Student: The target is an FeS cluster biogenesis domain-containing protein from Bacillales: MQIIFSQAASDRIKPYLEDGEKKLKLLHDTEDCGCVVSGVPALQLINEPSVDDKLAHGESFDYYYEPRHEIYYEPQLKIDFDAKKSSFSLKSDSQIYTLHLRFLTKGSAQ

The starting antibody Fv, numbered sequentially along its heavy (H:) and light (L:) chains, is: VH: QITLKESGPTLVKPTQTLTLTCTVSGFSLADNIINWIRQPPGKALEWLGVIYTGGDTDYNAAFMSRLTITKDNSKNQVVLTMNNMDPVDTATYYCARIAKGHGLGIGMYWGQGTLVTVSS VL: DIQMTQSPSSLSASVGDRVTITCKASQDVRRRLAWYQQKPGKAPKLLIYDATKRETGVPDRFSGSGYGTDFTFTISSLQPEDIATYFCQQLGKLPWTFGQGTKLEIK

In silico complex, binder last:
Amino acid sequence: MQIIFSQAASDRIKPYLEDGEKKLKLLHDTEDCGCVVSGVPALQLINEPSVDDKLAHGESFDYYYEPRHEIYYEPQLKIDFDAKKSSFSLKSDSQIYTLHLRFLTKGSAQ
Amino acid sequence: QITLKESGPTLVKPTQTLTLTCTVSGFSLADNIINWIRQPPGKALEWLGVIYTGGDTDYNAAFMSRLTITKDNSKNQVVLTMNNMDPVDTATYYCARIAKGHGLGIGMYWGQGTLVTVSS
Amino acid sequence: DIQMTQSPSSLSASVGDRVTITCKASQDVRRRLAWYQQKPGKAPKLLIYDATKRETGVPDRFSGSGYGTDFTFTISSLQPEDIATYFCQQLGKLPWTFGQGTKLEIK
């Protein structure tokens, strides 16, 4: 699974990663964040990867994902940011997964 | 045309190692997830393991000590290796591709399967 | 592991009958459930994915419903070519697990 971040998305995310303490994860199941909708994708800042997290090397920055969730997504994903709506989107060449991809900056530190 | 085809020995002796090859065509193995499943005669299907697009694997805990799944994207091949075969491992073995082309829908497209008999 | 309990294990029906098969998951799998048809000596064929969606080329008489733990597969009007074993598979949590199957015969 490969994620391509647009320049707009990269510019919005990069400040959160610059101190080296936080890492980026594509979250498939949002139960750890207290969200009411399960099985919805989100971007999450994490402190430490879990044993289930795999590091992927992106062009803009590295990110984590759980390989077992790969079955729910196409092999190439695109993340963009709409400045007018202050909202991320997750798409592929063939479909829109969401126009409201949440960015969880407070994480599930607990 | 999209196909998956299992090949390898049809008869294996107890304690030997089984090696099965799944040859795929009509899709990129670099972009697709492949599973191995077996069906003992007259019994339910058993999931053996999966290899993801990046080469990471997950195995059914019941088999993980004996089971290795590898792939070669350039040869369009996924290989199942299962050590220390026993007569209870007699089954039809399938490789299957995860059906990602259904939006968020999940299912599998199966190969034809190959019967492996384990007997003295 | 998530146990899939399928009912009935076998079923005899006449052409034109409505056939219903159920699967129960021991844990919540949301919509991550598929239904397959397996004819003797052949590979399983995907009929229903994501619990309710028909695969391309699958006749309208086949349908699925359910969410969470309780799932139903229906053939609205049984045809002679529908003789097969039918089974469900959950893809919500590893290991992927299967129902034991329902052998469907025509009277």

Tutor: Every structure and effect here comes from computing and comparing predicted complexes, and none is measured.

Student: For binding to the target, is Y to L at position H:52 an upgrade or a downgrade?

Tutor: A predicted downgrade. H:Y52, in CDR-H2, rests against P67, R68 and E70 on a helical stretch of the target. With leucine, the complex cannot be modelled reliably, so there are no new contacts to inspect. The smaller side chain may fail to cover the surface that the ring spans.

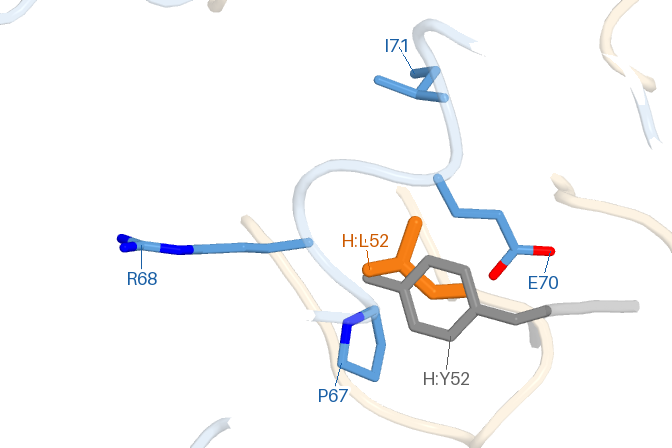
Y to L at position H:52 beside target P67, R68, E70 and I71, with the old side chain gray, the new one orange and target residues blue. Only one of the repeated predictions is pictured each time, with dashes for its possible hydrogen bonds; some don't hold up in repeat predictions, and the text doesn't count them.

Student: Does binding rise after Y to I at position H:52?

Tutor: No, it is predicted to fall below that of the start, still the running best. Again no dependable binding arrangement emerges. Isoleucine and leucine are both hydrophobic, which suggests that greasiness alone cannot replace tyrosine's broad, flat ring.

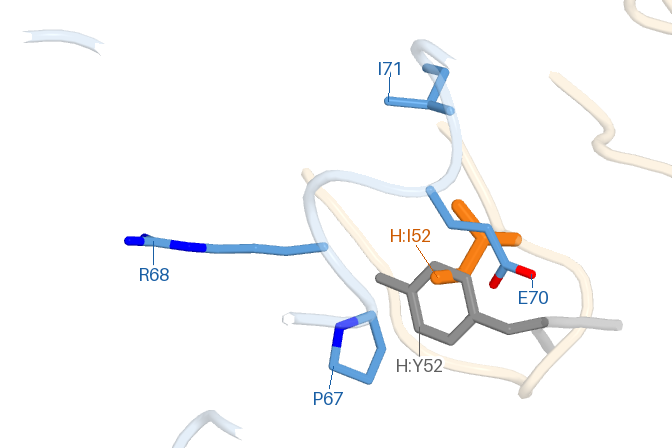
Y to I at position H:52, with target P67, R68, E70 and I71.

Student: Would you expect I to F at position H:33 to loosen the binder's hold?

Tutor: Yes, the modelled hold loosens. H:I33, in CDR-H1, lies against target E70 and I71, and with phenylalanine the binder's placement becomes uncertain. A plausible reading is that the ring is too bulky this close to the helix.

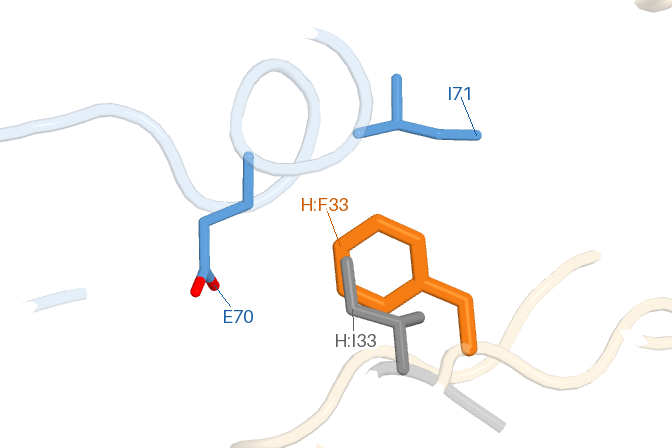
I to F at position H:33, with target E70 and I71.

Student: Is the variant with I to G at position H:106 a step up or down?

Tutor: A step down in predicted binding. H:I106, in CDR-H3, makes hydrophobic contact with target I71 and Y72. Glycine removes that side chain and makes the backbone more flexible, and either could be why the variant has no trustworthy fit.

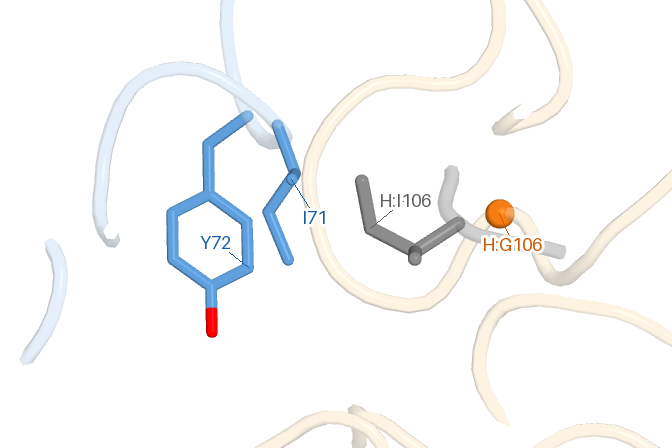
I to G at position H:106, with the variant laid onto the earlier design's pose beside target I71 and Y72.

Student: Tell me whether binding rises after G to K at position H:103.

Tutor: No, computed binding stays about flat. This CDR-H3 glycine only grazes target Q95, and lysine does no more, so its charge apparently finds no partner. Elsewhere, H:Y52 loses its contact with target E70. The swap is not kept.

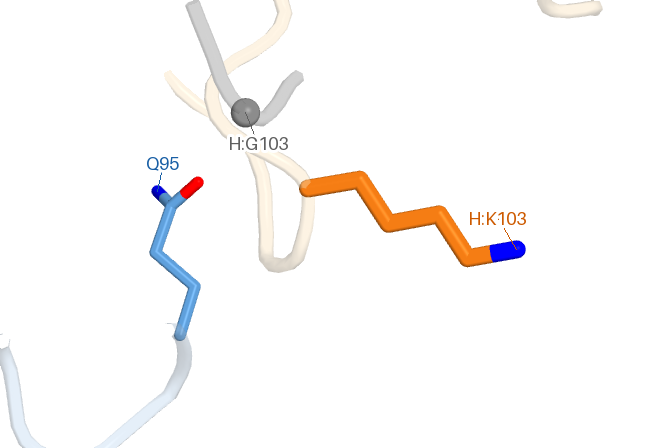
G to K at position H:103, with target Q95.

Student: Would I to L at position H:98 weaken the grip?

Tutor: Yes, it is predicted to weaken. H:I98, in CDR-H3, sits against target I71, whereas the leucine variant cannot be placed with confidence. The two side chains have the same atoms but branch differently, so shape probably matters here.

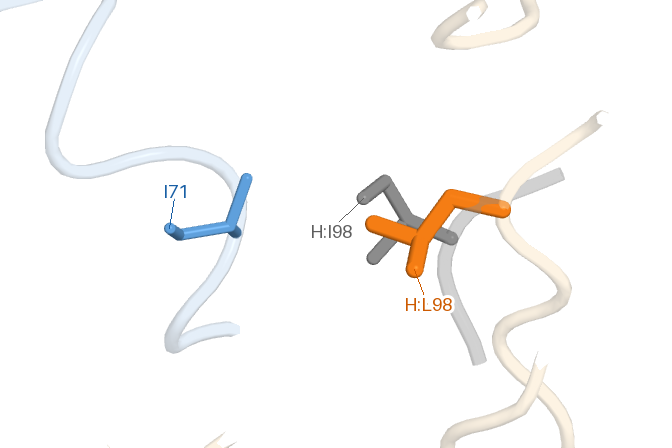
I to L at position H:98, with target I71.

Student: Is R to Y at position L:32 an upgrade or a downgrade?

Tutor: A large predicted upgrade, and this variant becomes the running best. In CDR-L1, both the old arginine and the new tyrosine lean on target Y72, so the contact partner alone does not explain the gain. An aromatic ring may fit against Y72 better, while avoiding the cost of partly burying a charge.

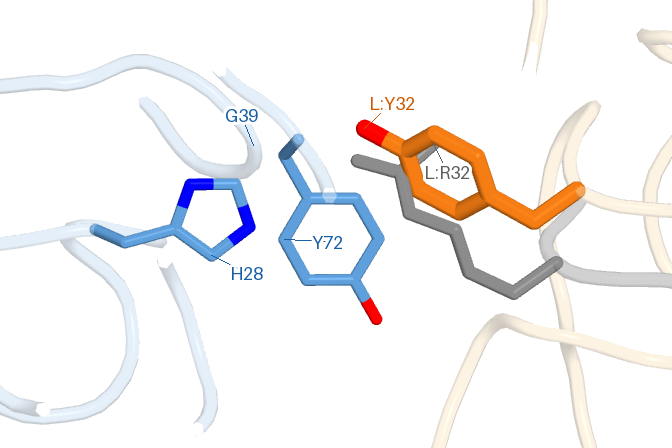
R to Y at position L:32, with target H28, G39 and Y72.

Student: With L:Y32 in place, does binding rise after I to V at position H:106?

Tutor: Yes, predicted binding rises, and the swap is carried forward. Valine is one carbon smaller yet keeps the contacts with target I71 and Y72. Nearby, H:K100 gains packing against target Y72 and a hydrogen bond to its backbone, while the backbone of H:G101 gains one to target Q95. The trim may let the loop settle closer.

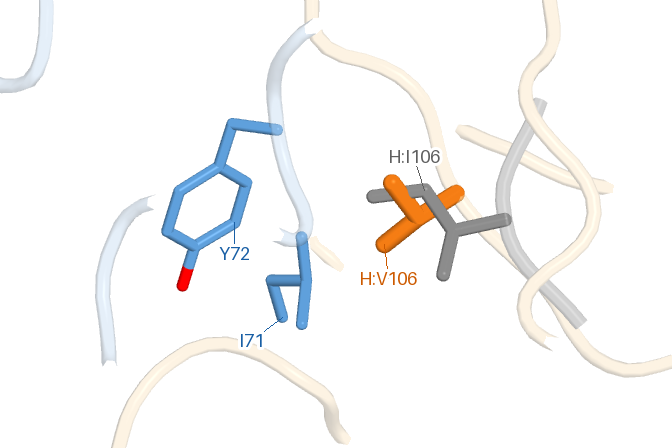
I to V at position H:106, with target I71 and Y72.

Student: Would you expect I to S at position H:98 to loosen the hold?

Tutor: Yes, the computed hold is looser than the running best's. Isoleucine presses on target I71, which the small, polar serine hardly reaches. H:G101 also loses its hydrogen bond to target Q95, and H:L104 comes away from target Y73 and Y97. This suggests that H:I98 supports the rest of its loop as well.

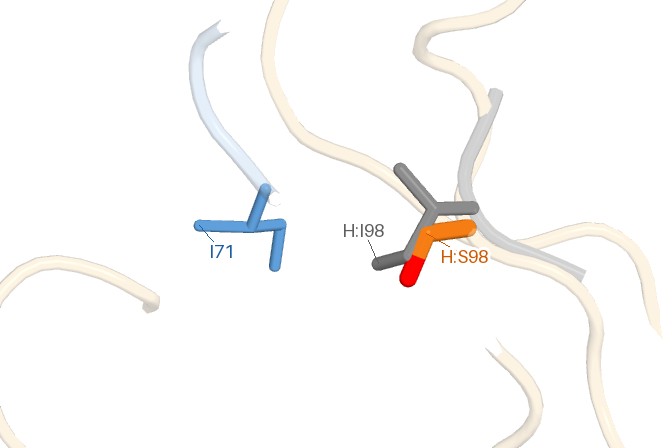
I to S at position H:98, with target I71.

Student: What about Y back to R at position L:32, upgrade or downgrade?

Tutor: A downgrade, by prediction. In the running best, L:Y32 both lies against target Y72 and hydrogen-bonds to target H28. Arginine keeps the Y72 contact but lacks that bond. Tyrosine seems to suit the site by offering a ring and a polar tip together, and it stays.

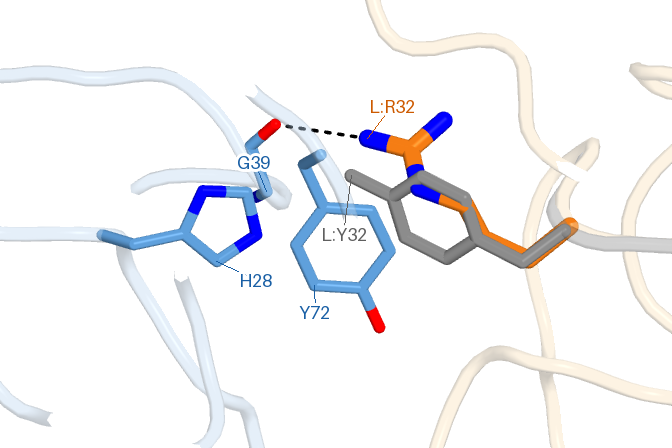
Y to R at position L:32, with target H28, G39 and Y72.

Student: Does binding go up after G to H at position H:103?

Tutor: No, it is predicted to fall steeply. In the running best, the backbone of H:G103 hydrogen-bonds to target Q95, but histidine makes no consistent contact and the binder shifts on the target. Also lost are the hydrogen bonds from H:G101 to target Q95 and from L:R30 to target S38, and the contact of H:L104 with target Y73. The loop may need a shape that glycine adopts more easily.

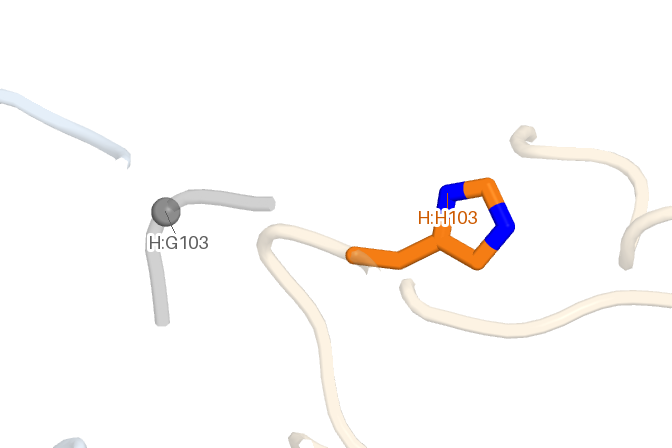
G to H at position H:103, with the old binder laid onto the new pose and no target residue close enough to be drawn.

Student: Would V to A at position H:106 loosen the binder's hold?

Tutor: Yes, the predicted hold loosens greatly. Valine reaches target I71 and Y72, while alanine leaves the complex without a reliable structure. Taken with the glycine and isoleucine results, this points to a preferred size, with enough hydrophobic bulk to fill the space and valine fitting best of those tried.

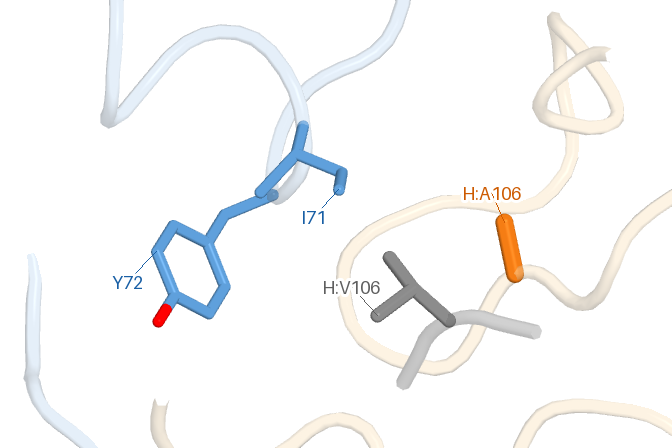
V to A at position H:106, with target I71 and Y72.

Student: Is G to Y at position H:103 an upgrade or a downgrade?

Tutor: A computed downgrade. Glycine's backbone hydrogen bond to target Q95 gives way to a glancing contact. H:K100 loses its packing and hydrogen bond with target Y72, and L:R30 its bond to target S38. Lysine's neutral result comes from a design without the Q95 bond, so bulk may become costly only once the loop sits this way.

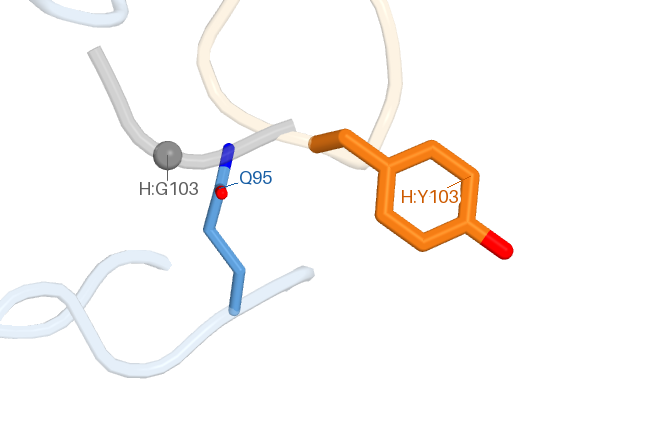
G to Y at position H:103, with the old binder laid onto the new pose beside target Q95.

Student: Tell me whether binding rises after H to E at position H:102.

Tutor: Yes, modelled binding rises, making this the running best. Histidine and glutamate both merely brush target Q95, so the direct contacts of this CDR-H3 position do not explain it. H:L104 does gain a contact with target Y72, which hints at an indirect effect through the loop.

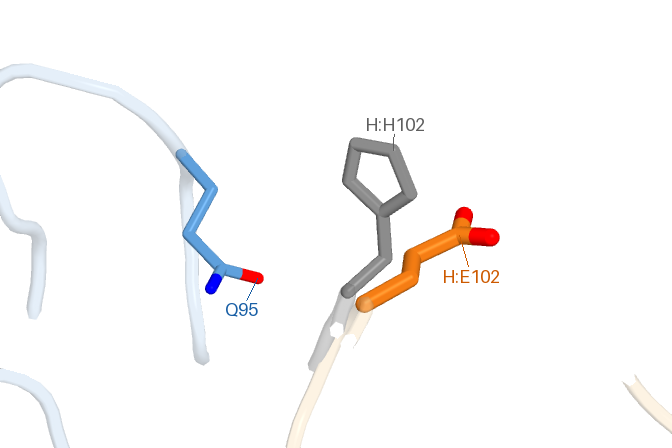
H to E at position H:102, with target Q95.

Student: Would you expect Y to E at position H:52 to weaken the grip?

Tutor: Yes, the expected grip is far weaker. Tyrosine's packing against target P67, R68 and E70 is replaced by a negative charge close to E70, itself negative. H:K100 gains a contact with target I71, but L:L94 loses one with target R68. Charge repulsion probably adds to the cost of losing the ring.

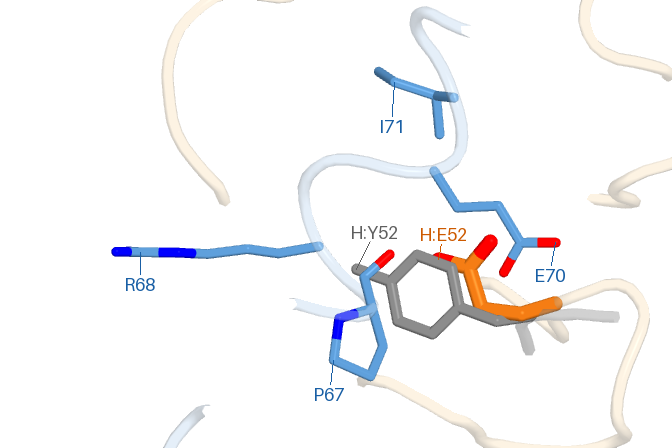
Y to E at position H:52, with target P67, R68, E70 and I71.

Student: On the current running best, is I to L at position H:98 a step up or down?

Tutor: A large step down in predicted binding. Leucine still meets target I71, as isoleucine does, but H:Y52 loses target E70, and H:L104 loses target Y72 and Y97. The altered branching seems to preserve the local contact while disturbing others around it.

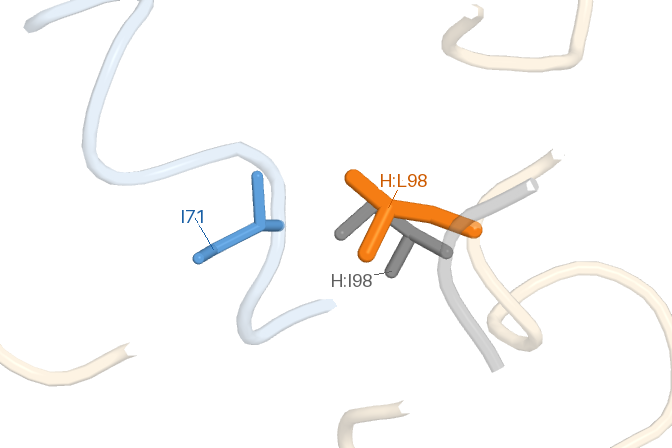
I to L at position H:98, with target I71.

Student: Does binding rise after D to E at position H:56?

Tutor: No, it is predicted to stay roughly level. Either acid at this CDR-H2 position touches target K54 and P67 and forms a salt bridge with K54, so the extra length seems to be tolerated. L:R30 picks up a contact with target D29, to no clear benefit. The running best keeps aspartate.

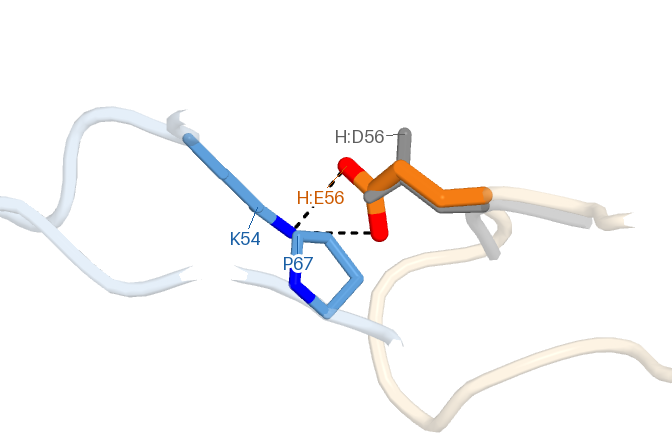
D to E at position H:56, with target K54 and P67.

Student: Would Y to I at position H:52 loosen the hold of this running best?

Tutor: Yes, the modelled hold loosens sharply. Without the ring against target P67, R68 and E70, no convincing arrangement is found. The swaps kept elsewhere apparently do not make this tyrosine dispensable.

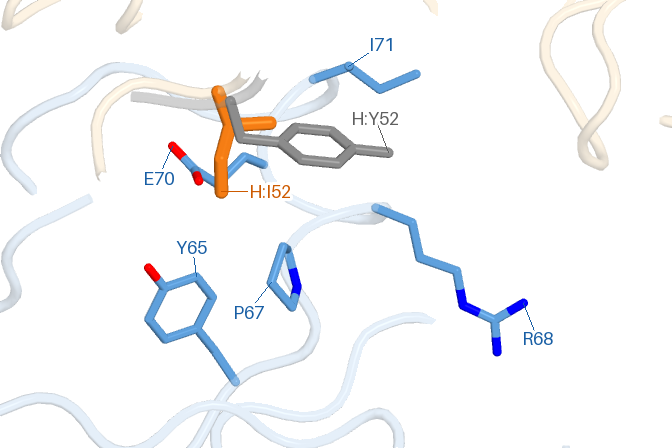
Y to I at position H:52, with the variant laid onto the earlier design's pose beside target Y65, P67, R68, E70 and I71.

Student: Which design is best overall?

Tutor: The one combining R to Y at position L:32, I to V at position H:106 and H to E at position H:102. Its predicted binding is far better than the start's, and its interface is modelled with confidence. Its sequence is: VH: QITLKESGPTLVKPTQTLTLTCTVSGFSLADNIINWIRQPPGKALEWLGVIYTGGDTDYNAAFMSRLTITKDNSKNQVVLTMNNMDPVDTATYYCARIAKGEGLGVGMYWGQGTLVTVSS VL: DIQMTQSPSSLSASVGDRVTITCKASQDVRRYLAWYQQKPGKAPKLLIYDATKRETGVPDRFSGSGYGTDFTFTISSLQPEDIATYFCQQLGKLPWTFGQGTKLEIK

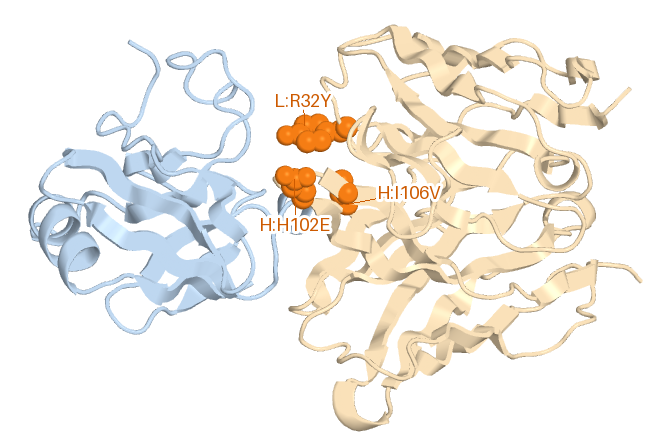
The whole final complex, with the target pale blue, the binder pale orange and the side chains that differ from the start as orange spheres.

Student: So what does this target want from a binder?

Tutor: The predictions favor closely fitted hydrophobic and aromatic side chains around target I71 and Y72. H:I33, H:I98, H:V106 and L:W96 surround I71. H:K100, H:L104, H:V106 and L:Y32 lie against Y72, which also hydrogen-bonds to the backbone of L:L91. At L:32, tyrosine is preferred to arginine, and it also bonds to target H28.

Along the target helix, they favor tyrosine's broad ring at H:52, while either acid at H:56 can pair with target K54. In CDR-H3, they favor glycine at H:103, whose backbone joins that of H:G101 in bonding to target Q95, and glutamate over histidine at H:102, for less clear reasons.

The swaps to avoid, by these predictions, are aliphatic or acidic replacements at H:52, phenylalanine at H:33, leucine or serine at H:98, bulky rings at H:103 and anything smaller than valine at H:106. Around target I71, size and branching appear to matter so much that even a conservative swap needs checking.